The target is a DUF1499 domain-containing protein from Actinomycetota.

Target sequence: MAAKRLSPCAEGSQKCVSTLDTQEYCAMDPVPFTGSPEQAKAAVMKVIADFPRTSVTTEEADYVSAVFKTKVLRFKDTVEFEIDADDNMVHFRSESVPYAGSDLGANRKRMTTVREQLVAALG

Starting minibinder: HFAEIIRIEIEEFFKSNNRKERKIYAEEGIRNLKSEIKFGGEKERREIKIMLKVLKEVAKKLLGN

Here is the predicted structure of the unmutated complex.
């Protein structure tokens, strides 16, 4: 049940989280939805728009990529979302690039908030 | 004070990094803030200049020279 456009985090990465992984250090749960894939994508777009310091890079019917910037140092994180219409799940991946080393849990903390907002928006 | 808040946040960020990571992140942060300083309104540019100044000060102190 892997998303078509997203990739798992690199093995051992301390700066990536994804819904495609199962190991605790990088795994997060995808978000189920009951509406149409179009409604799920709209919810993703709304969450990105409401979040501070974001910029959409790619927008497709079932895939969205955006850059999220941290508050002070303006580090760029690439956040990807994919709508899986076969299993009615929103998958996502967030990775800090071009860092060396650890994001100190920043991607997980932010994506936990993003996931909560998606759950609320998807109903 | 905005500058004091920014200093605390920068210092807390770097406390969790080893020395090699601190250097890399400081250099990247400086580049990021410099690239953004010429965009946005007057208030945003002023805040970015303060953040840049504080980041350079903290990085100098924490990198040991």
């Amino acid at each position: 049940m892997a998303a078509k456009r997203l990739s798992p985090c690199a093995e051992g990465s301390q700066k990536c989280v994804s819904t495609l992984d199962t190991q605790e250090y990088c795994a997060m749960d995808p978000v189920p939805f009951t509406g149409s894939p179009e409604q799920a994508k709209a919810a993703v777009m709304k969450v990105i728009a409401d979040f501070p310091r974001t910029s959409v890079t790619t927008e497709e019917a079932d895939y969205v990529s955006a850059v999220f910037k941290t508050k002070v140092l303006r580090f760029k994180d690439t956040v990807e979302f994919e709508i899986d219409a076969d299993d009615n799940m929103v998958h996502f991946r967030s990775e800090s690039v071009p860092y060396a080393g650890s994001d100190l849990g920043a991607n997980r903390k932010r994506m936990t908030t993003v996931r909560e907002q998606l759950v609320a928006a998807l109903g | 004070h905005f500058a004091e808040i920014i200093r605390i946040e920068i210092e807390e960020f770097f406390k969790s990094n080893n020395r090699k990571e601190r250097k890399i992140y400081a250099e990247e942060g400086i580049r990021n803030l410099k690239s953004e300083i010429k965009f946005g309104g007057e208030k945003e540019r002023r805040e970015i200049k303060i953040m840049l100044k504080v980041l350079k000060e903290v990085a100098k102190k924490l990198l040991g020279n």

Nothing here is measured in a lab: the structures are computed, and each effect is judged from the predicted interface.

Round 1 makes two replacements in the binder, E36→Q + L55→W, and predicted binding is reduced. In the starting design, E36 on helix 2 forms salt bridges with the target's K69 and R74, while L55 on helix 3 rests against target L73. The variant cannot be placed reliably on the target. Lost charge and added bulk are both plausible causes, but their effects cannot be separated. The starting design remains the current lead.

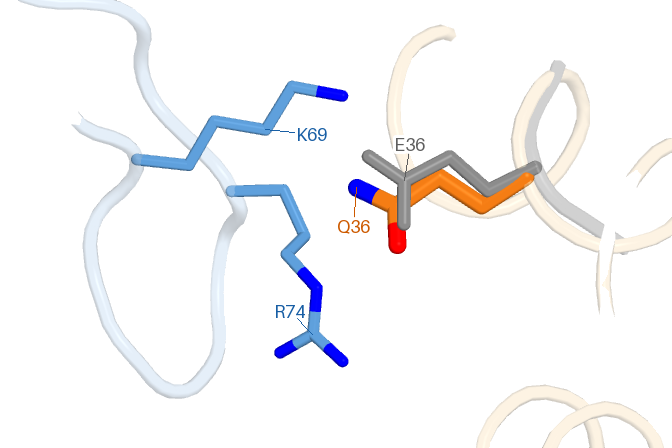
E36→Q near target K69 and R74, with the variant laid onto the earlier pose, the old side chain gray, the new one orange and target residues blue. Here and below, any dashes link polar atoms that lie close in one sampled model; the text goes by what most predictions agree on, which may be fewer bonds.

Round 2 tries E28→R on helix 2. Predicted binding is essentially unchanged, so the replacement is not kept. The glutamate lies against target F75, and arginine keeps that contact while also reaching Y99. A long, positively charged side chain can suit aromatic rings, but the extra contact brings no clear benefit here.

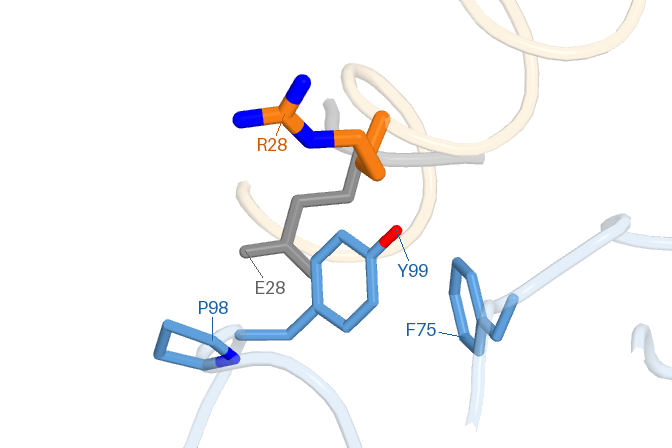
E28→R beside target F75, P98 and Y99.

In round 3, N32→V underperforms in silico and is dropped. N32, on helix 2, hydrogen-bonds to the backbone of target L73 and R74 and also leans on R74. Valine has no polar side-chain group to make such bonds, which may be why the variant has no dependable docking position.

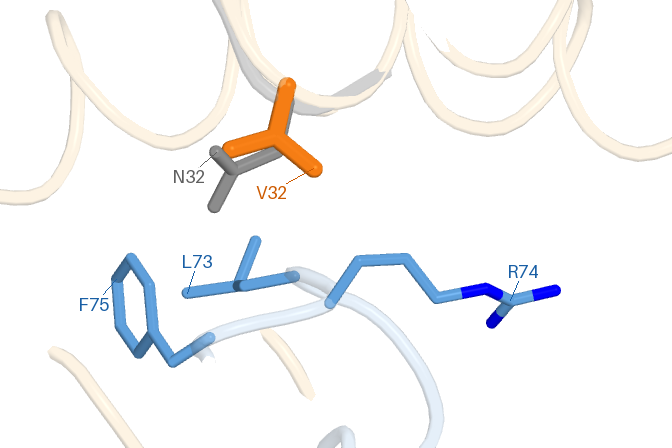
N32→V overlaid on the earlier pose, with target L73, R74 and F75.

Round 4 brings I48→A on helix 3, which is predicted to bind better and becomes the current lead. Neither side chain has a lasting contact with the target, so the differences lie elsewhere. Binder E47 gains a salt bridge with target R74, binder I10 moves from target V72 to L73, and binder I6 loses its packing against V72. The smaller residue may let the helices settle differently against the target.

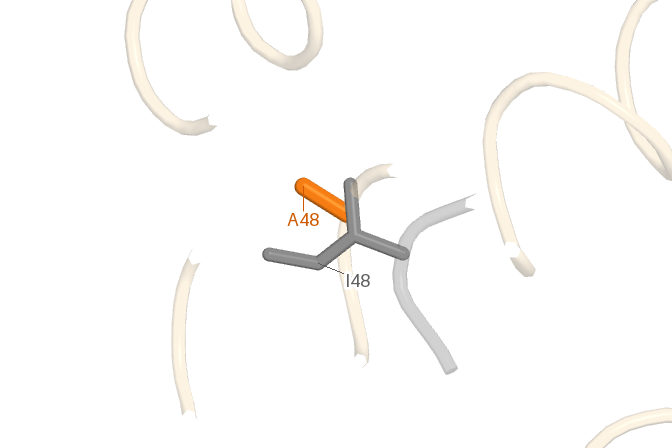
I48→A, with no target residue close enough to draw.

Round 5 combines E21→H + E28→V on helix 2, and computed binding holds about level. E21 only grazes target G101, and histidine finds no consistent partner. At position 28, valine touches target F75 and Y99, just as glutamate does in the current lead. Neither negative charge seems essential, although opposing effects could be cancelling. The pair is not carried forward.

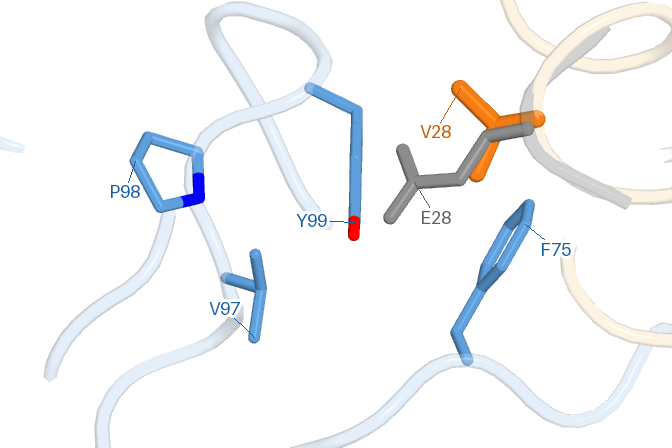
E28→V with target F75, V97, P98 and Y99.

With L33→F in round 6, computed binding goes down, and leucine stays. This helix 2 residue makes only glancing contact with target L73 and R74, yet the phenylalanine variant yields no trustworthy bound arrangement. A rigid ring might disturb the local packing, though the contacts do not establish that.

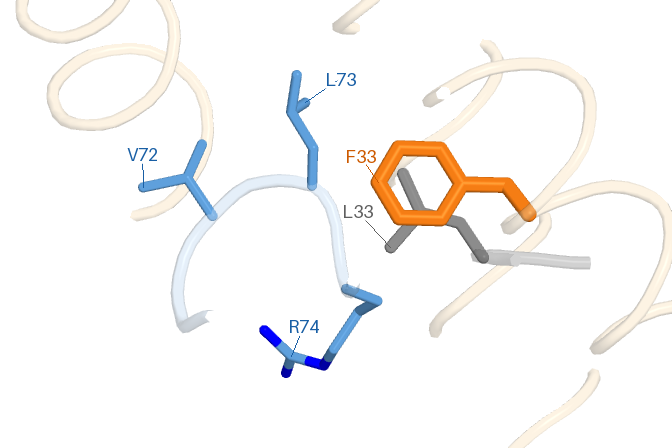
L33→F next to target V72, L73 and R74.

Round 7 tests N32→H, which is predicted to bind far worse and is discarded. As with valine, the binder has no reliable placement once the asparagine that bonds to the backbone of target L73 and R74 is gone. Histidine can form hydrogen bonds too, so polarity alone appears insufficient. Together, these replacements suggest that the size and geometry of the amide matter.

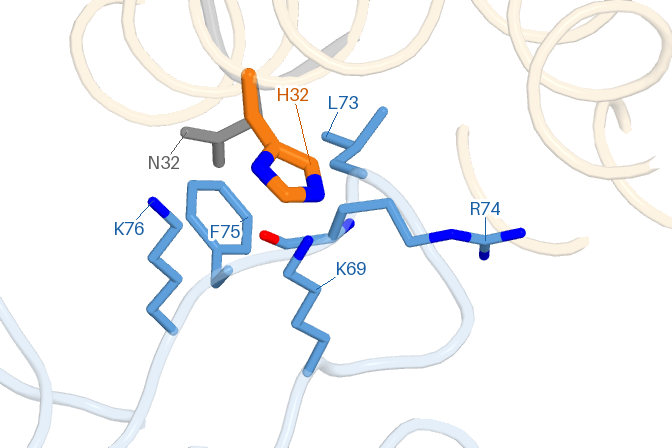
N32→H superimposed on the earlier pose, among target K69, L73, R74, F75 and K76.

In round 8, E28→L underperforms the current lead in silico and is set aside. Leucine sits against target F75 and Y99, the same partners that glutamate has, so the contacts leave the drop unexplained. The valine-containing variant shows no gain either, so aromatic neighbors do not automatically call for a hydrophobic residue.

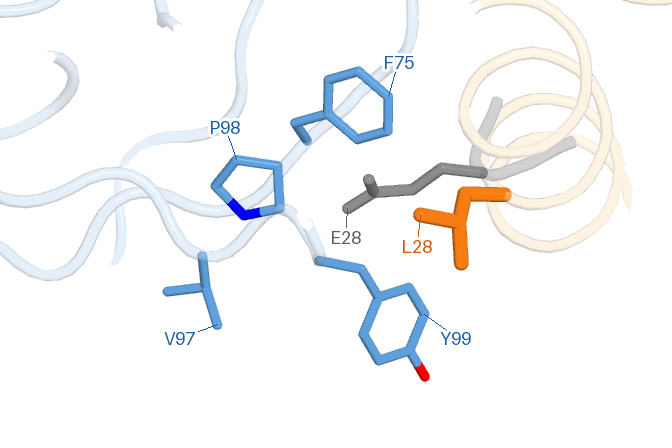
E28→L alongside target F75, V97, P98 and Y99.

Round 9 puts N17→Y in the loop between helices 1 and 2, and predicted binding is improved. Asparagine only brushes target L104, whereas tyrosine packs against it, plausibly because the broad ring covers more of the leucine's nonpolar surface. Binder I10 also switches from target L73 back to V72. Y17 joins A48 in the current lead.

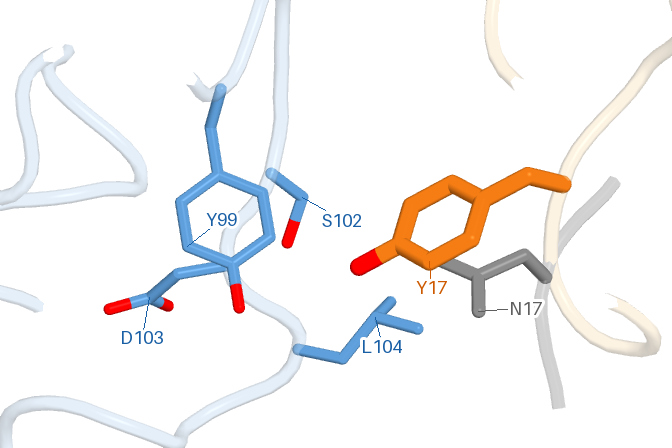
N17→Y with target Y99, S102, D103 and L104.

Round 10, F14→Y on helix 1, is predicted to diminish binding sharply, so F14 stays. Either ring has only marginal contact with target L73. The variant even adds contacts, from binder I10 to target L73, S16 to L104, and Y17 to the S102 backbone, which cannot account for the loss. One possibility is that the added hydroxyl is poorly tolerated among the binder's own nonpolar residues.

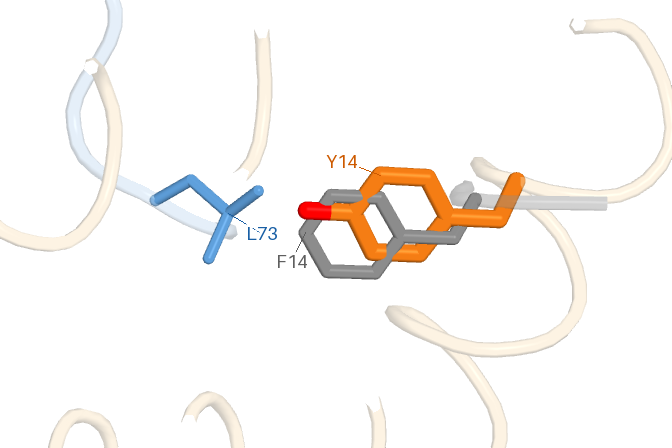
F14→Y near target L73.

Round 11 tries E47→W on helix 3. The variant is predicted to bind worse and is not kept. E47 has formed a salt bridge with target R74 since round 4, while tryptophan makes no sustained target contact. This position seems to contribute through charge pairing, which a large aromatic surface does not replace.

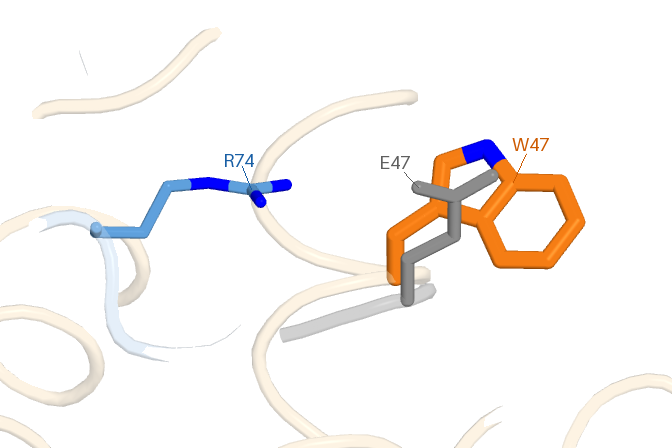
E47→W and target R74.

For Y25→V in round 12, predicted binding stays about the same. On helix 2, tyrosine contacts target F75 and Y99 and hydrogen-bonds to the A100 backbone, whereas valine retains only F75. Nearby packing rearranges, with binder I10 and M51 moving onto target L73 and binder F13 reaching V72. That may compensate, or the tyrosine's additional contacts may simply be worth little. The current lead keeps Y25.

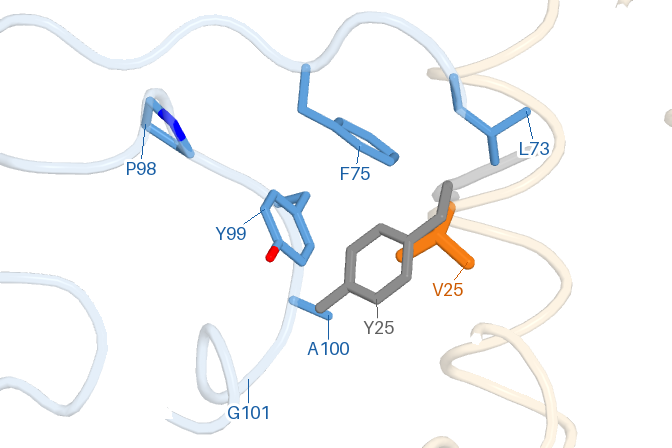
Y25→V among target L73, F75, P98, Y99, A100 and G101.

In round 13, E9→Y sends computed binding down steeply and is rejected. E9, on helix 1, lies along target K71 and forms a salt bridge with it. Tyrosine removes the charge and adds a bulky ring, and no convincing complex emerges. The likely reading is that an acidic partner for K71 helps position this helix.

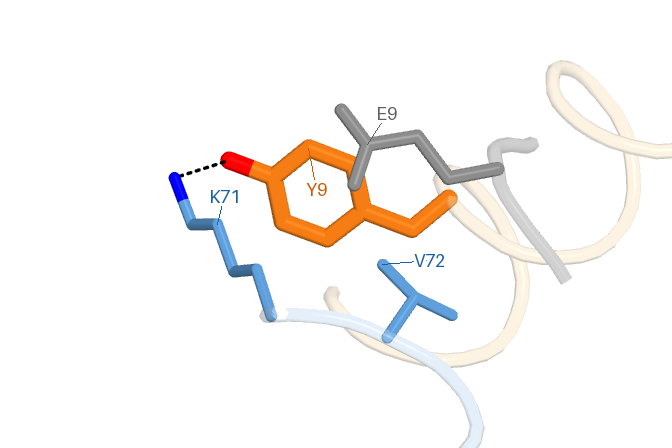
E9→Y beside target K71 and V72.

Round 14 tests L33→Q, and predicted binding is reduced. Where leucine just skims target R74, glutamine hydrogen-bonds to R74 and to the L73 backbone. However, binder E36 loses its salt bridge with R74, and binder M51 loses contact with target V72. The new bonds may cost more than they return. Since phenylalanine also fares worse, leucine's shape and nonpolar character probably both suit the site, and it stays.

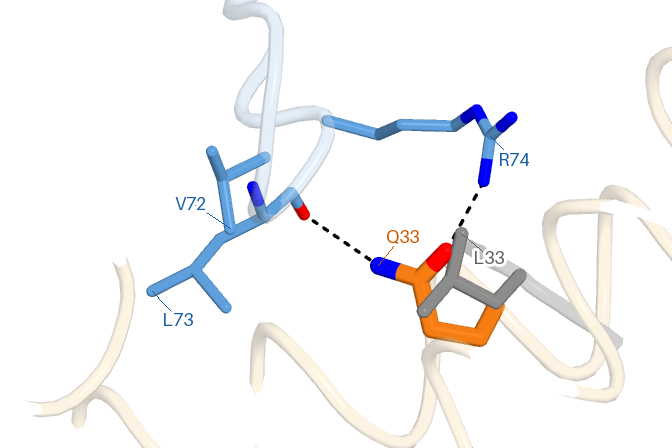
L33→Q with target V72, L73 and R74.

Round 15 introduces F13→W on helix 1, which underperforms in silico and is left behind. Both rings contact target L73 and F75, but their surroundings change. Binder Y25 loses target F75 and E28 loses P98, while E9 gains V72, S16 gains L104, and I10 trades V72 for L73. The larger ring may be nudging helix 2 out of its preferred fit.

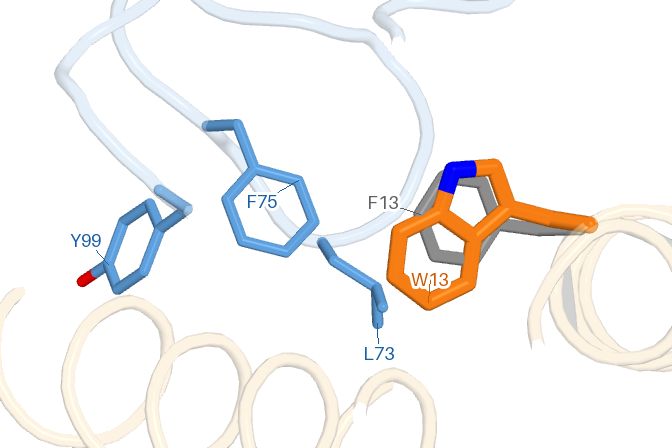
F13→W near target L73, F75 and Y99.

Round 16 pairs F13→K + E28→R, and the variant outperforms the current lead in silico, so both are carried forward. Lysine gives up the phenylalanine's packing against target L73 and F75 and has no stable target partner. R28 lies against target F75 and Y99 and hydrogen-bonds to S96, a setting that suits its flat, hydrogen-donating end group.

The binder also shifts on the target. Its E9, I10 and E21 gain packing against V72, L73 and L104 respectively, while Y25 leaves Y99, N32 stops packing against R74, and E36 loses its salt bridge to K69. E28→R alone is neutral in the starting design and F13→K is untested alone, so the gain can only be assigned to the pair.

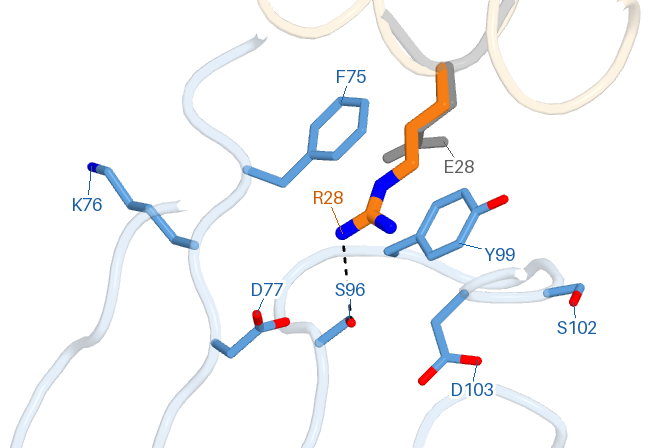
E28→R with the old binder laid onto the new pose, near target residues including F75, D77, S96 and Y99.

In round 17, E27→K on helix 2 leaves predicted binding effectively unchanged and is not adopted. Neither residue engages the target consistently, which probably explains why reversing the charge matters so little. Elsewhere, binder L33 picks up contact with target L73 as binder M51 loses it.

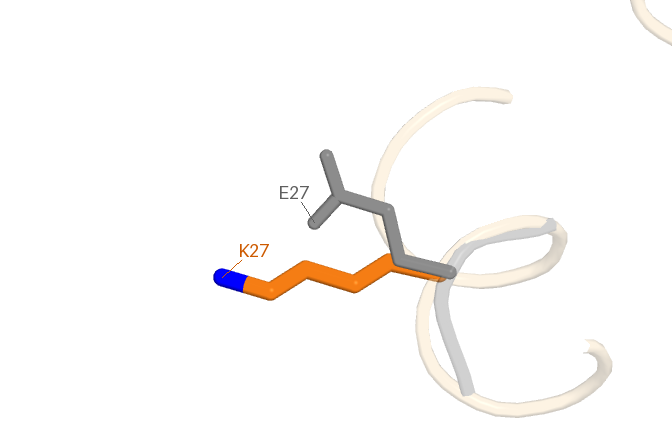
E27→K, with no target residue near enough to be shown.

Round 18 tries I6→K on helix 1, which is predicted to boost binding and is kept. Isoleucine scarcely reaches target V72, but lysine hydrogen-bonds to the backbone of K71 and V72. Its long, flexible chain presumably brings the amino group within reach of this loop's carbonyl oxygens. Binder K13 also gains contact with target V72, and Y25 with L104. E9 no longer packs against K71 but keeps the salt bridge.

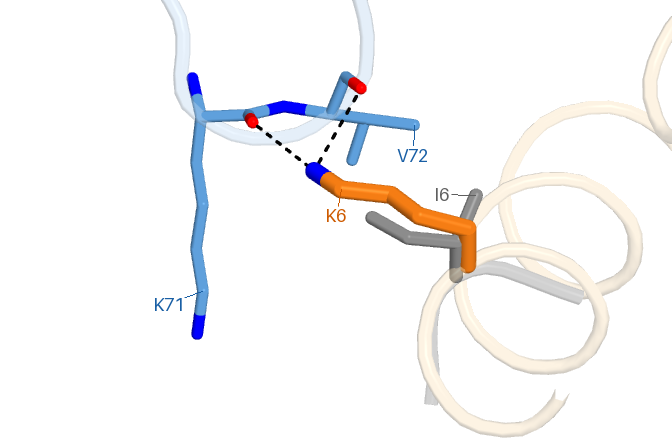
I6→K next to target K71 and V72.

The best design overall carries I6→K + F13→K + N17→Y + E28→R + I48→A. It is predicted to bind far better than the start, and its interface is modelled with confidence.

Its sequence: HFAEIKRIEIEEKFKSYNRKERKIYAERGIRNLKSEIKFGGEKERREAKIMLKVLKEVAKKLLGN

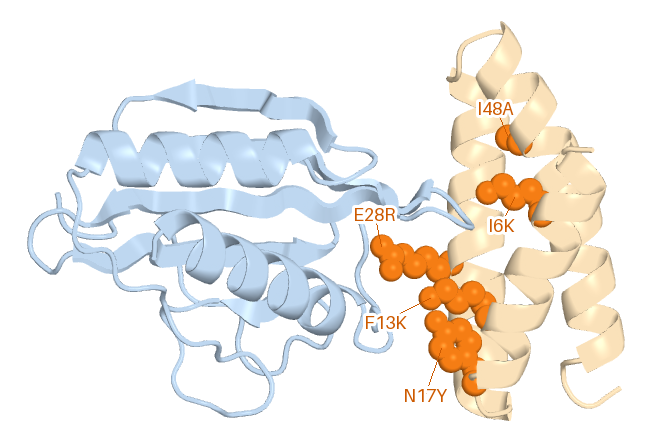
The whole final complex, with the target pale blue, the binder pale orange and the side chains that differ from the start as orange spheres.

For this target, the predictions favor a binder that meets the stretch from K71 to F75 with well-placed polar groups. That means an acidic residue at binder position 9 for target K71, and at 36 and 47 for R74, although the change at 36 is never tested alone. The target's backbone is a partner too, met by lysine at binder position 6 and asparagine at 32.

Around those polar contacts, the predictions favor nonpolar packing. Binder I10, Y25, M51 and L55 gather around target L73, and tyrosine at 17 covers target L104 along with binder E21, I24 and Y25. Arginine at 28 fits against target F75, Y99 and S96, with a gain seen only alongside lysine at 13. Just off the interface, small alanine is preferred to isoleucine at 48, while valine at 25 and lysine at 27 are tolerated.

The computed results argue against trading the acids at 9 and 47 for aromatics, replacing N32 or L33, adding a hydroxyl to F14, and placing tryptophan at 13 or leucine at 28. They also warn against judging a replacement by its new contacts alone, since several variants gain contacts and are still predicted to bind worse.